Client: The target is a NUDIX hydrolase from Burkholderiaceae: MPVYRYCPQCGSPLEVLPHSGRERDACIQPECGFVHWNNPLPVLAAVVEYEGKLLLARNAAWPEKMFALVTGFMERDETPEQGVARELKEETNLDAHSVSLIGVYEFMRKNELIIAYHVQASGTIVLSEELVDYKLVAPEDMRIWSAGTGFAVADWLASRGHPVRFFDRQTGEDIADPRRRDGLGQPGISLQYRP

The starting minibinder is: GYLSFKSVKEKIEFLKKAREIVEEEYEEYAKKYGVESDEDIDKFLDEVAEKLPEIDPRYAYVSVWYMYDEDGEIAFILDPR

The predicted pose of the binder on its target:
Amino acid sequence: MPVYRYCPQCGSPLEVLPHSGRERDACIQPECGFVHWNNPLPVLAAVVEYEGKLLLARNAAWPEKMFALVTGFMERDETPEQGVARELKEETNLDAHSVSLIGVYEFMRKNELIIAYHVQASGTIVLSEELVDYKLVAPEDMRIWSAGTGFAVADWLASRGHPVRFFDRQTGEDIADPRRRDGLGQPGISLQYRP
Amino acid sequence: GYLSFKSVKEKIEFLKKAREIVEEEYEEYAKKYGVESDEDIDKFLDEVAEKLPEIDPRYAYVSVWYMYDEDGEIAFILDPR
């Protein structure tokens, strides 16, 4: 079943059809030619440092006790750095005074491309209507989820010499970074080739 | 994203209802098949992602994934695309 039922170009139905070597949602009208490529959506993520601690927030729609990074979709006509500062201001009222790239991370289950930044922020936290709670976590106390934005936190912690502790559900023990056999994380994107 | 809501309150209620459905489906899945690995949870996510839009077509534009909470319990996260 296509994600969209109807073609935005001509209004005809979309169907799952072969295009460029895989099945894609495409207009049934050959003369229209519309294809929904479903490119990953760019998501901006903020590893926010505030008063020496990392900021996590809980969305009002999330289960109790679930906290994660401040994130949001990049908008047209902005740089990623502008977008991450905008999201931080919108969701927390904090002002970013330093924005530095950590890396770029896949989140295939959500069809997202995550661009993660370390953000040094100041001000008074005032949460938007979408957030119901926040917490400030010392870097040495961070426990890290093994998907999406969690790898950005891991890479930042490692870069600062802090422990990197992925959580083992069954034992409660720290486990190695699942991306590396030796337990050391690497930046989510590196322009350097390492043979 | 792909969805629009009349208010933030309506958006939150929509997502909370979807999460309740996912939690109920997971409970049945876990009782029936057992869950021993993240791979088992990924299979559940694939199944529920196909089922949700049959309940409400707008759920086609909601991502479903999971994390573990502070107590080590599975928690489902629903975000609009």
């Amino acid at each position: 079943m296509p994600v969209y039922r109807y073609c935005p170009q001509c209004g005809s139905p979309l169907e799952v059809l072969p295009h460029s070597g895989r099945e894609r949602d495409a207009c049934i009208q050959p003369e229209c030619g519309f294809v929904h490529w479903n490119n990953p959506l760019p998501v901006l993520a903020a590893v926010v440092e505030y008063e020496g601690k990392l900021l996590l927030a809980r969305n009002a729609a999330w289960p109790e006790k679930m906290f994660a990074l401040v994130t949001g979709f990049m908008e047209r006509d902005e740089t990623p750095e502008q977008g991450v500062a905008r999201e931080l201001k919108e969701e927390t009222n904090l002002d970013a005074h330093s924005v530095s790239l950590i890396g770029v991370y896949e989140f295939m289950r959500k069809n997202e491309l995550i661009i993660a930044y370390h953000v040094q922020a100041s001000g008074t936290i005032v949460l938007s209507e979408e957030l119901v709670d926040y917490k400030l976590v010392a870097p040495e106390d961070m426990r890290i989820w093994s998907a999406g934005t969690g790898f950005a936190v891991a890479d930042w912690l490692a870069s600062r010499g802090h422990p990197v502790r992925f959580f083992d559900r069954q034992t409660g023990e720290d486990i190695a970074d699942p991306r590396r056999r030796d337990g050391l994380g690497q930046p989510g994107i590196s322009l350097q080739y390492r043979p | 994203g792909y969805l629009s809501f009349k208010s933030v309150k309506e958006k939150i209620e929509f997502l909370k209802k979807a999460r309740e459905i996912v939690e109920e489906e997971y409970e049945e899945y876990a009782k029936k098949y057992g869950v021993e690995s993240d791979e088992d949870i990924d299979k559940f996510l694939d199944e529920v992602a196909e089922k949700l839009p049959e309940i409400d077509p707008r759920y086609a534009y909601v991502s479903v994934w999971y994390m573990y909470d502070e107590d080590g319990e599975i928690a489902f996260i629903l975000d609009p695309r």

Consultant: All structures and binding effects here are computed predictions, with no experimental measurements behind them.

Client: What does D69N+E70P do for the binder?

Consultant: This mutant is superior by the score and becomes the template. Loop position 70 trades a salt bridge with target K135 for proline packing against target K65, while N69 only grazes target M66. Binder Y68 and D79 gain packing against target Q170 and W62, respectively. Proline may steady the loop, but the two mutations' effects cannot be separated.

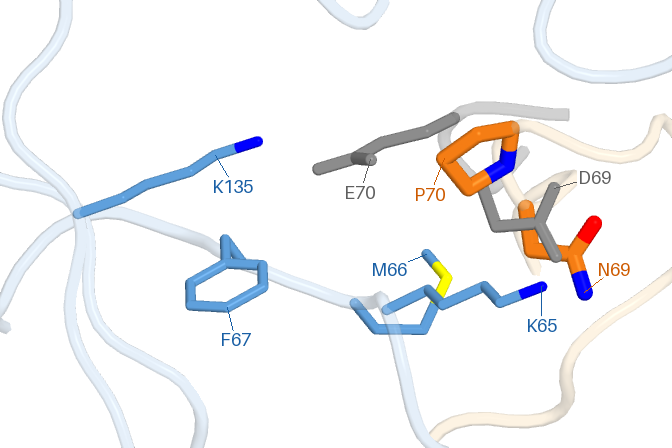
D69N+E70P with target K65, M66, F67 and K135, showing old side chains in gray, new ones in orange and target residues in blue. Only one of the repeated predictions is pictured each time, with dashes for its possible hydrogen bonds; the text counts only contacts that most of the models share.

Client: How about R19M+L45F?

Consultant: It is predicted to weaken binding greatly. In the binder's first helix, R19 hydrogen-bonds to the backbone of target A61 and rests against target P63. Methionine cannot donate that bond and merely brushes A61; binder I12 and K16 also lose their packing there. F45 still meets target R109, as leucine does, so suspicion falls more on R19M.

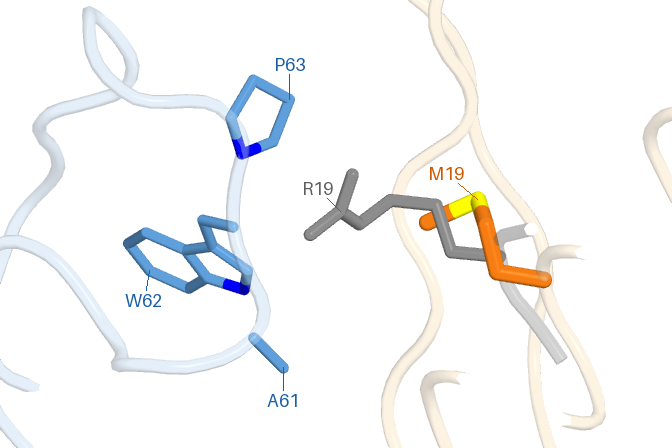
R19M beside target A61, W62 and P63.

Client: And R19M+D38Q?

Consultant: By the score, it is far inferior to the template. M19 makes no lasting contact, and D38Q removes a salt bridge from the second helix to target R169. Both R19M mutants loosen the packing around target A61, suggesting that arginine anchors the first helix, though neither isolates it.

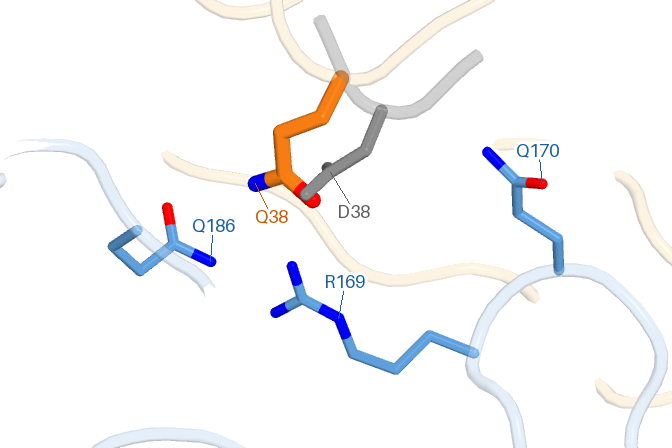
D38Q with target R169, Q170 and Q186.

Client: What happens with E36K+D79E?

Consultant: Predicted binding is about unchanged, so the template stays. Loop position 36 loses only a faint contact with target Q170. On the second strand, E79 keeps the salt bridge to target K110 but gives up hydrogen bonding and packing with target W62. The charge may matter more here than the exact fit.

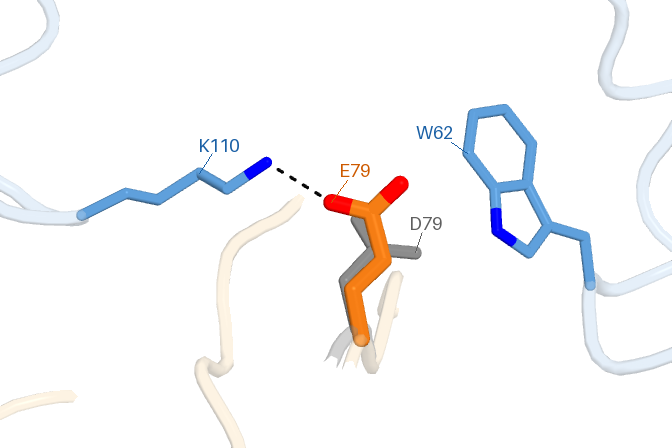
D79E with target W62 and K110.

Client: What if two acids are lengthened, with D38E+D42E?

Consultant: The mutant is roughly level by the score and is not kept. In the second helix, E42 preserves the salt bridge to target R109, whereas E38 loses the one to target R169 and just skims it and Q170. That bridge seems dispensable in this setting.

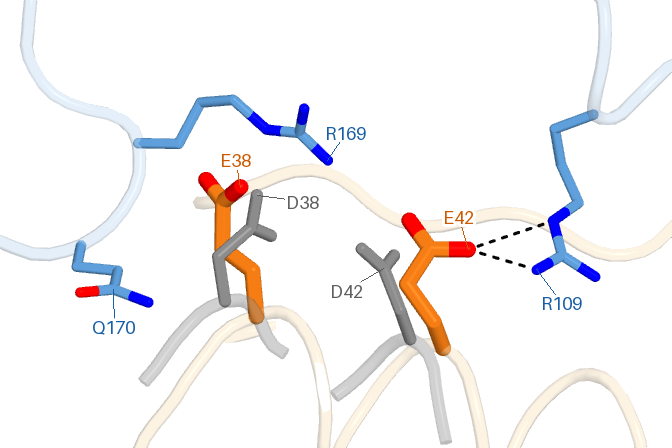
D38E+D42E alongside target R109, R169 and Q170.

Client: How does D46N+M67E fare?

Consultant: Weaker binding is predicted. Neutral N46 loses the second helix's salt bridge from this position to target R109. On the first strand, E67 stays against target M66 and exchanges packing on target W145 for a salt bridge to target R169. The new charge pair apparently does not cover the losses.

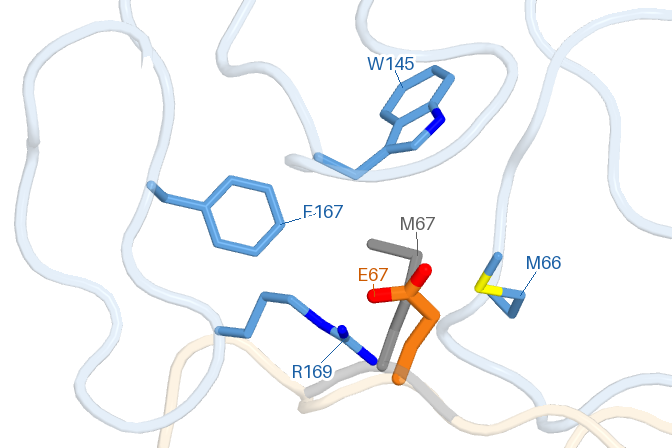
M67E among target M66, W145, F167 and R169.

Client: And D46V+P70N?

Consultant: This one is far inferior by the score. V46 has no stable contact to replace the bridge to target R109. N70 hydrogen-bonds to target R169 instead of packing on target K65, and binder D38 loses its bridge to R169. Both replacements of D46 point to a useful acid there, although losing proline's rigidity could contribute too.

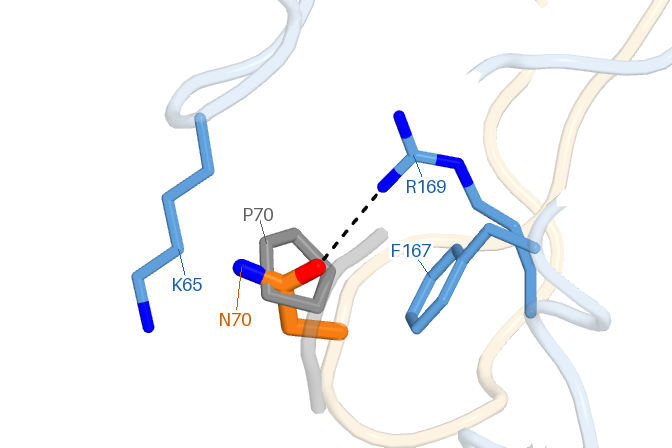
P70N with target K65, F167 and R169.

Client: What comes of Y68I+D79E?

Consultant: The pair is predicted to weaken binding. On the first strand, the smaller I68 retains contact with target R169 but not Q170. E79 again holds target K110 and releases target W62, while binder A75 comes away from target M66. These losses may add up, but neither mutation can be blamed alone.

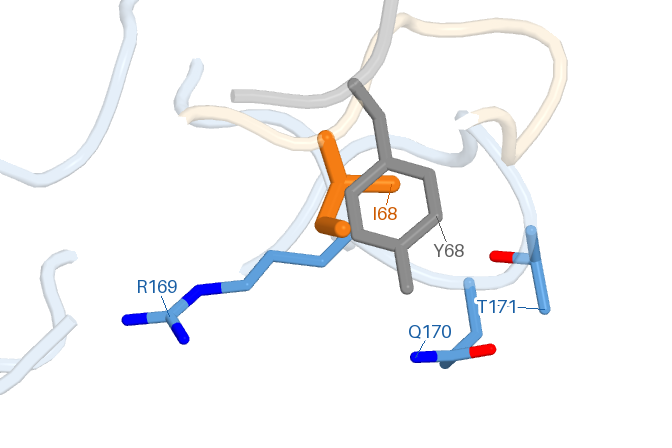
Y68I next to target R169, Q170 and T171.

Client: What about L45D+N69E?

Consultant: It is inferior by the score. D45 replaces leucine's packing against target R109 with a salt bridge, and E69 leans on target K65. Binder A75 and D79 lose packing against target M66 and W62, respectively. With binder D42 and D46 already pairing with that arginine, a nonpolar neighbor may serve better than another acid.

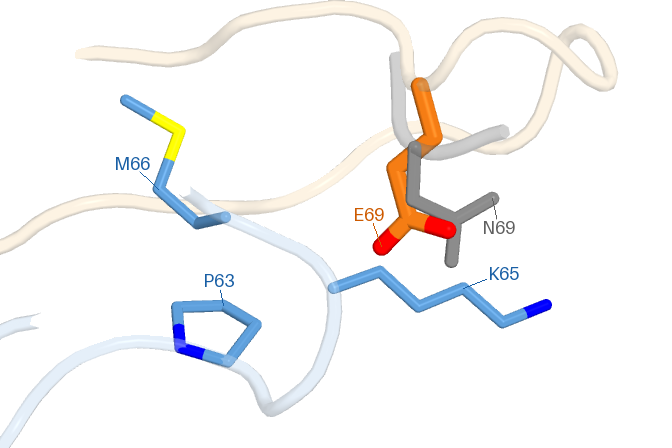
N69E with target P63, K65 and M66.

Client: How does Y68I+F76L compare?

Consultant: It is predicted to strengthen binding, and both mutations join D69N+E70P in the template. I68 now lies against target F167 and R169, where tyrosine meets R169 and Q170. On the second strand, L76 loses phenylalanine's glancing contact with target P63.

Nearby, binder N69 gains a hydrogen bond to the backbone of target K65 and packing on target M66, and binder M67 shifts from target W145 to W62, although binder D71 loses its salt bridge to K65. Since Y68I also appears in an inferior mutant, its value seems to depend on context, perhaps on L76 letting the strands settle differently.

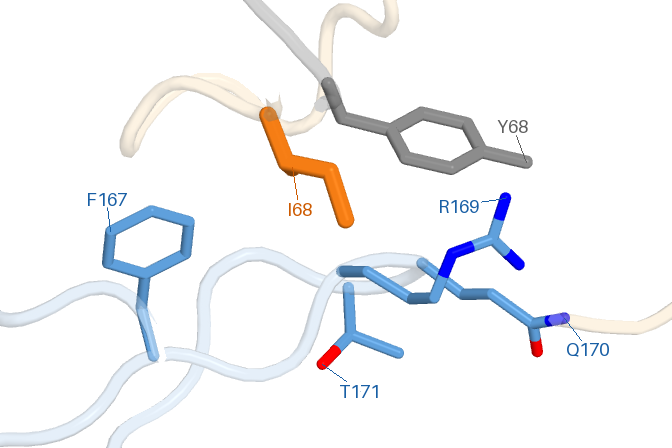
Y68I with target F167, R169, Q170 and T171.

Client: What is the effect of E73D+R81K?

Consultant: The score is essentially unmoved, and neither mutation is carried forward. The shorter D73 loses a salt bridge to target K65. At the binder's end, K81 drops arginine's hydrogen bond to target N38 and only brushes target F73. Neither interaction looks essential.

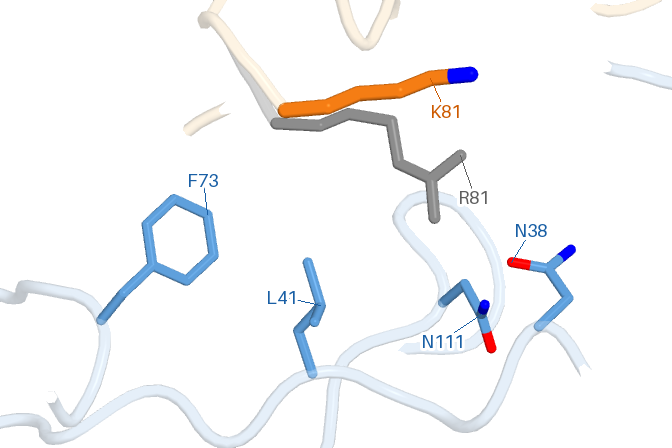
R81K near target N38, L41, F73 and N111.

Client: And Y61F+S63V?

Consultant: That mutant is far inferior by the score. In the template, Y61 of the third helix rests on target Y4, and S63 of the first strand on target K110. Both mutations remove a hydroxyl, but the mutant cannot be placed reliably on the target, so no new contacts can explain the drop.

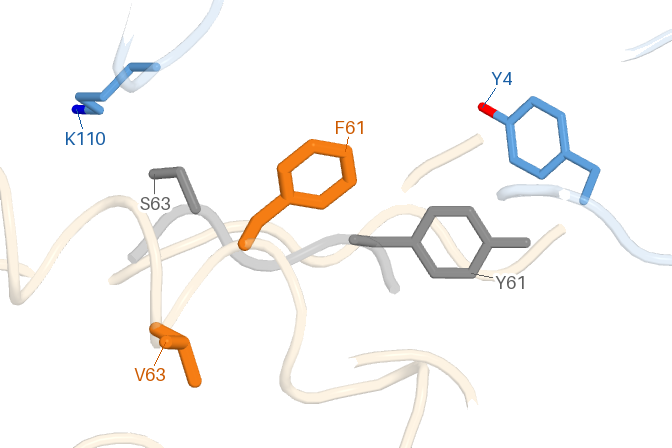
Y61F+S63V laid onto the template's pose, with target Y4 and K110.

Client: What does D38E+Y61F give?

Consultant: Binding is predicted to weaken. E38 keeps the bridge to target R169 and reaches target Q170, while F61 contacts target V3 as well as Y4. Elsewhere, binder I12, W65 and M67 lose packing against target A61, R109 and W62, respectively. D38E's earlier place in a neutral pair hints that the tyrosine matters, though its own contacts do not show why.

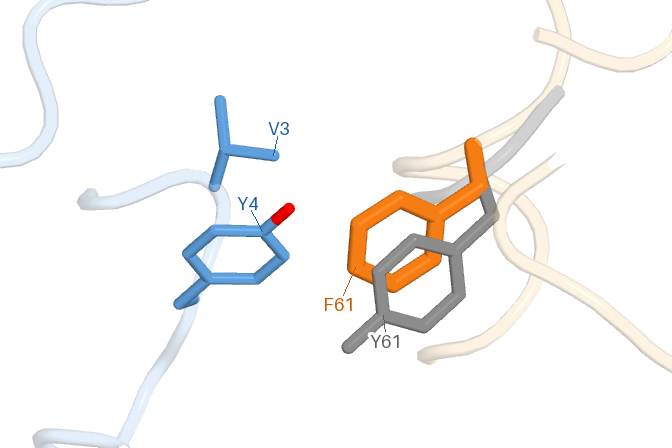
Y61F beside target V3 and Y4.

Client: How about D42E+S63V?

Consultant: By the score, it is inferior. E42 retains the backbone hydrogen bond and salt bridge with target R109, and V63 meets target K110 as serine does, so the contacts leave this unexplained. D42E is tolerated in an earlier pair, making the bulkier, nonpolar valine the likelier cause.

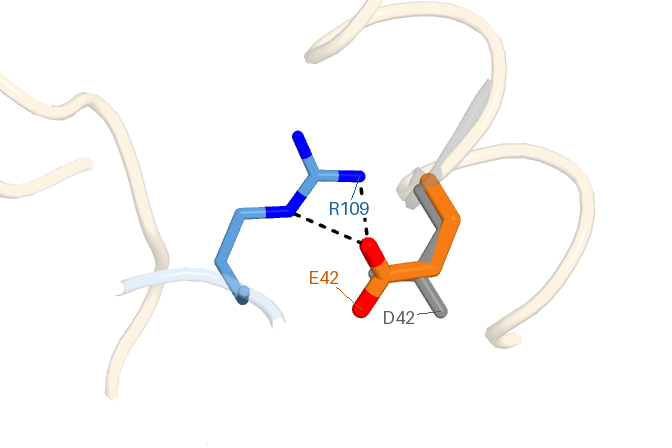
D42E with target R109.

Client: And I12L+E73K?

Consultant: It is predicted to weaken binding sharply. In the first helix, L12 keeps isoleucine's contacts with target A60 and A61, but K73 loses the bridge to target K65. Binder K16, M67 and I68 also lose packing against target A61, W62 and F167, respectively. Since D73 gives up the same bridge in a neutral mutant, repulsion between the lysines or leucine's different shape is a more plausible reason.

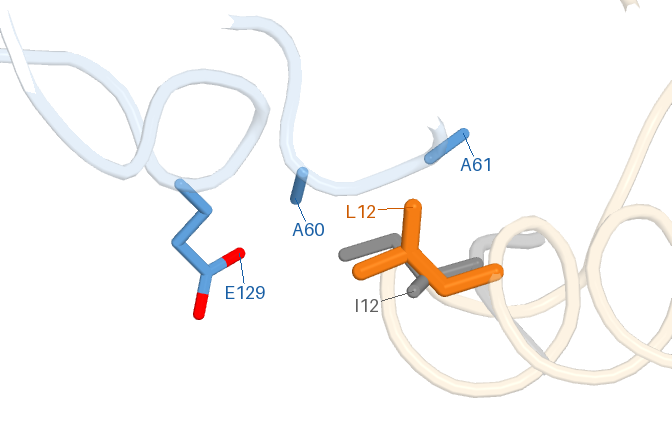
I12L with target A60, A61 and E129.

Client: Which design comes out best overall?

Consultant: The template carrying Y68I+D69N+E70P+F76L, which is superior to the start by the score and has a confidently predicted interface: GYLSFKSVKEKIEFLKKAREIVEEEYEEYAKKYGVESDEDIDKFLDEVAEKLPEIDPRYAYVSVWYMINPDGEIALILDPR

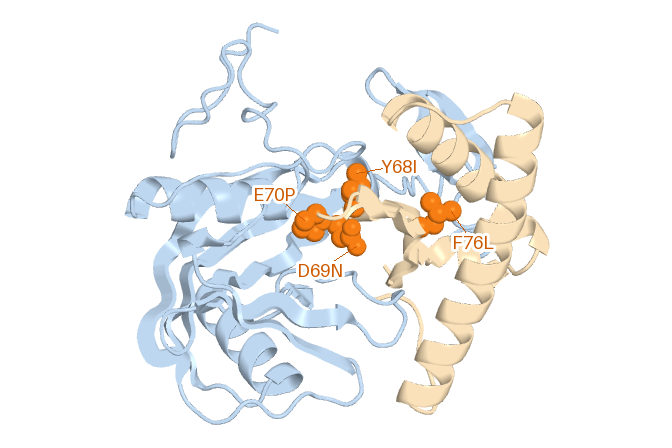
The whole final complex, with the target pale blue, the binder pale orange and side chains that differ from the start as orange spheres.

Client: What does this target want from a binder?

Consultant: The mutations come in pairs, so preferences at single positions are inferences. On the binder's first helix, the predictions favor arginine at 19, bonding to the backbone of target A61, with I12 packed alongside. On the second, they favor acids at 42 and 46 and leucine at 45, all around target R109. Tyrosine at 61 suits target Y4, and a small serine at 63 suits target K110.

Along the binder's strands and their connecting loop, they favor isoleucine at 68 together with leucine at 76, and asparagine at 69 together with proline at 70, which ends up against target R143 and F167. Acids of either length appear acceptable at 73 and 79, near target K65 and K110. Binder V8, L15, W65, A75 and I77 add packing, and K11 pairs with target E130, but alternatives there are untested.

The predictions disfavor mutants that replace binder R19 with methionine, neutralize D46, put lysine at 73, swap nonpolar 45 or 67 for acids, or strip the hydroxyls from 61 and 63. A new salt bridge is no assurance of stronger predicted binding when existing contacts are lost along the way.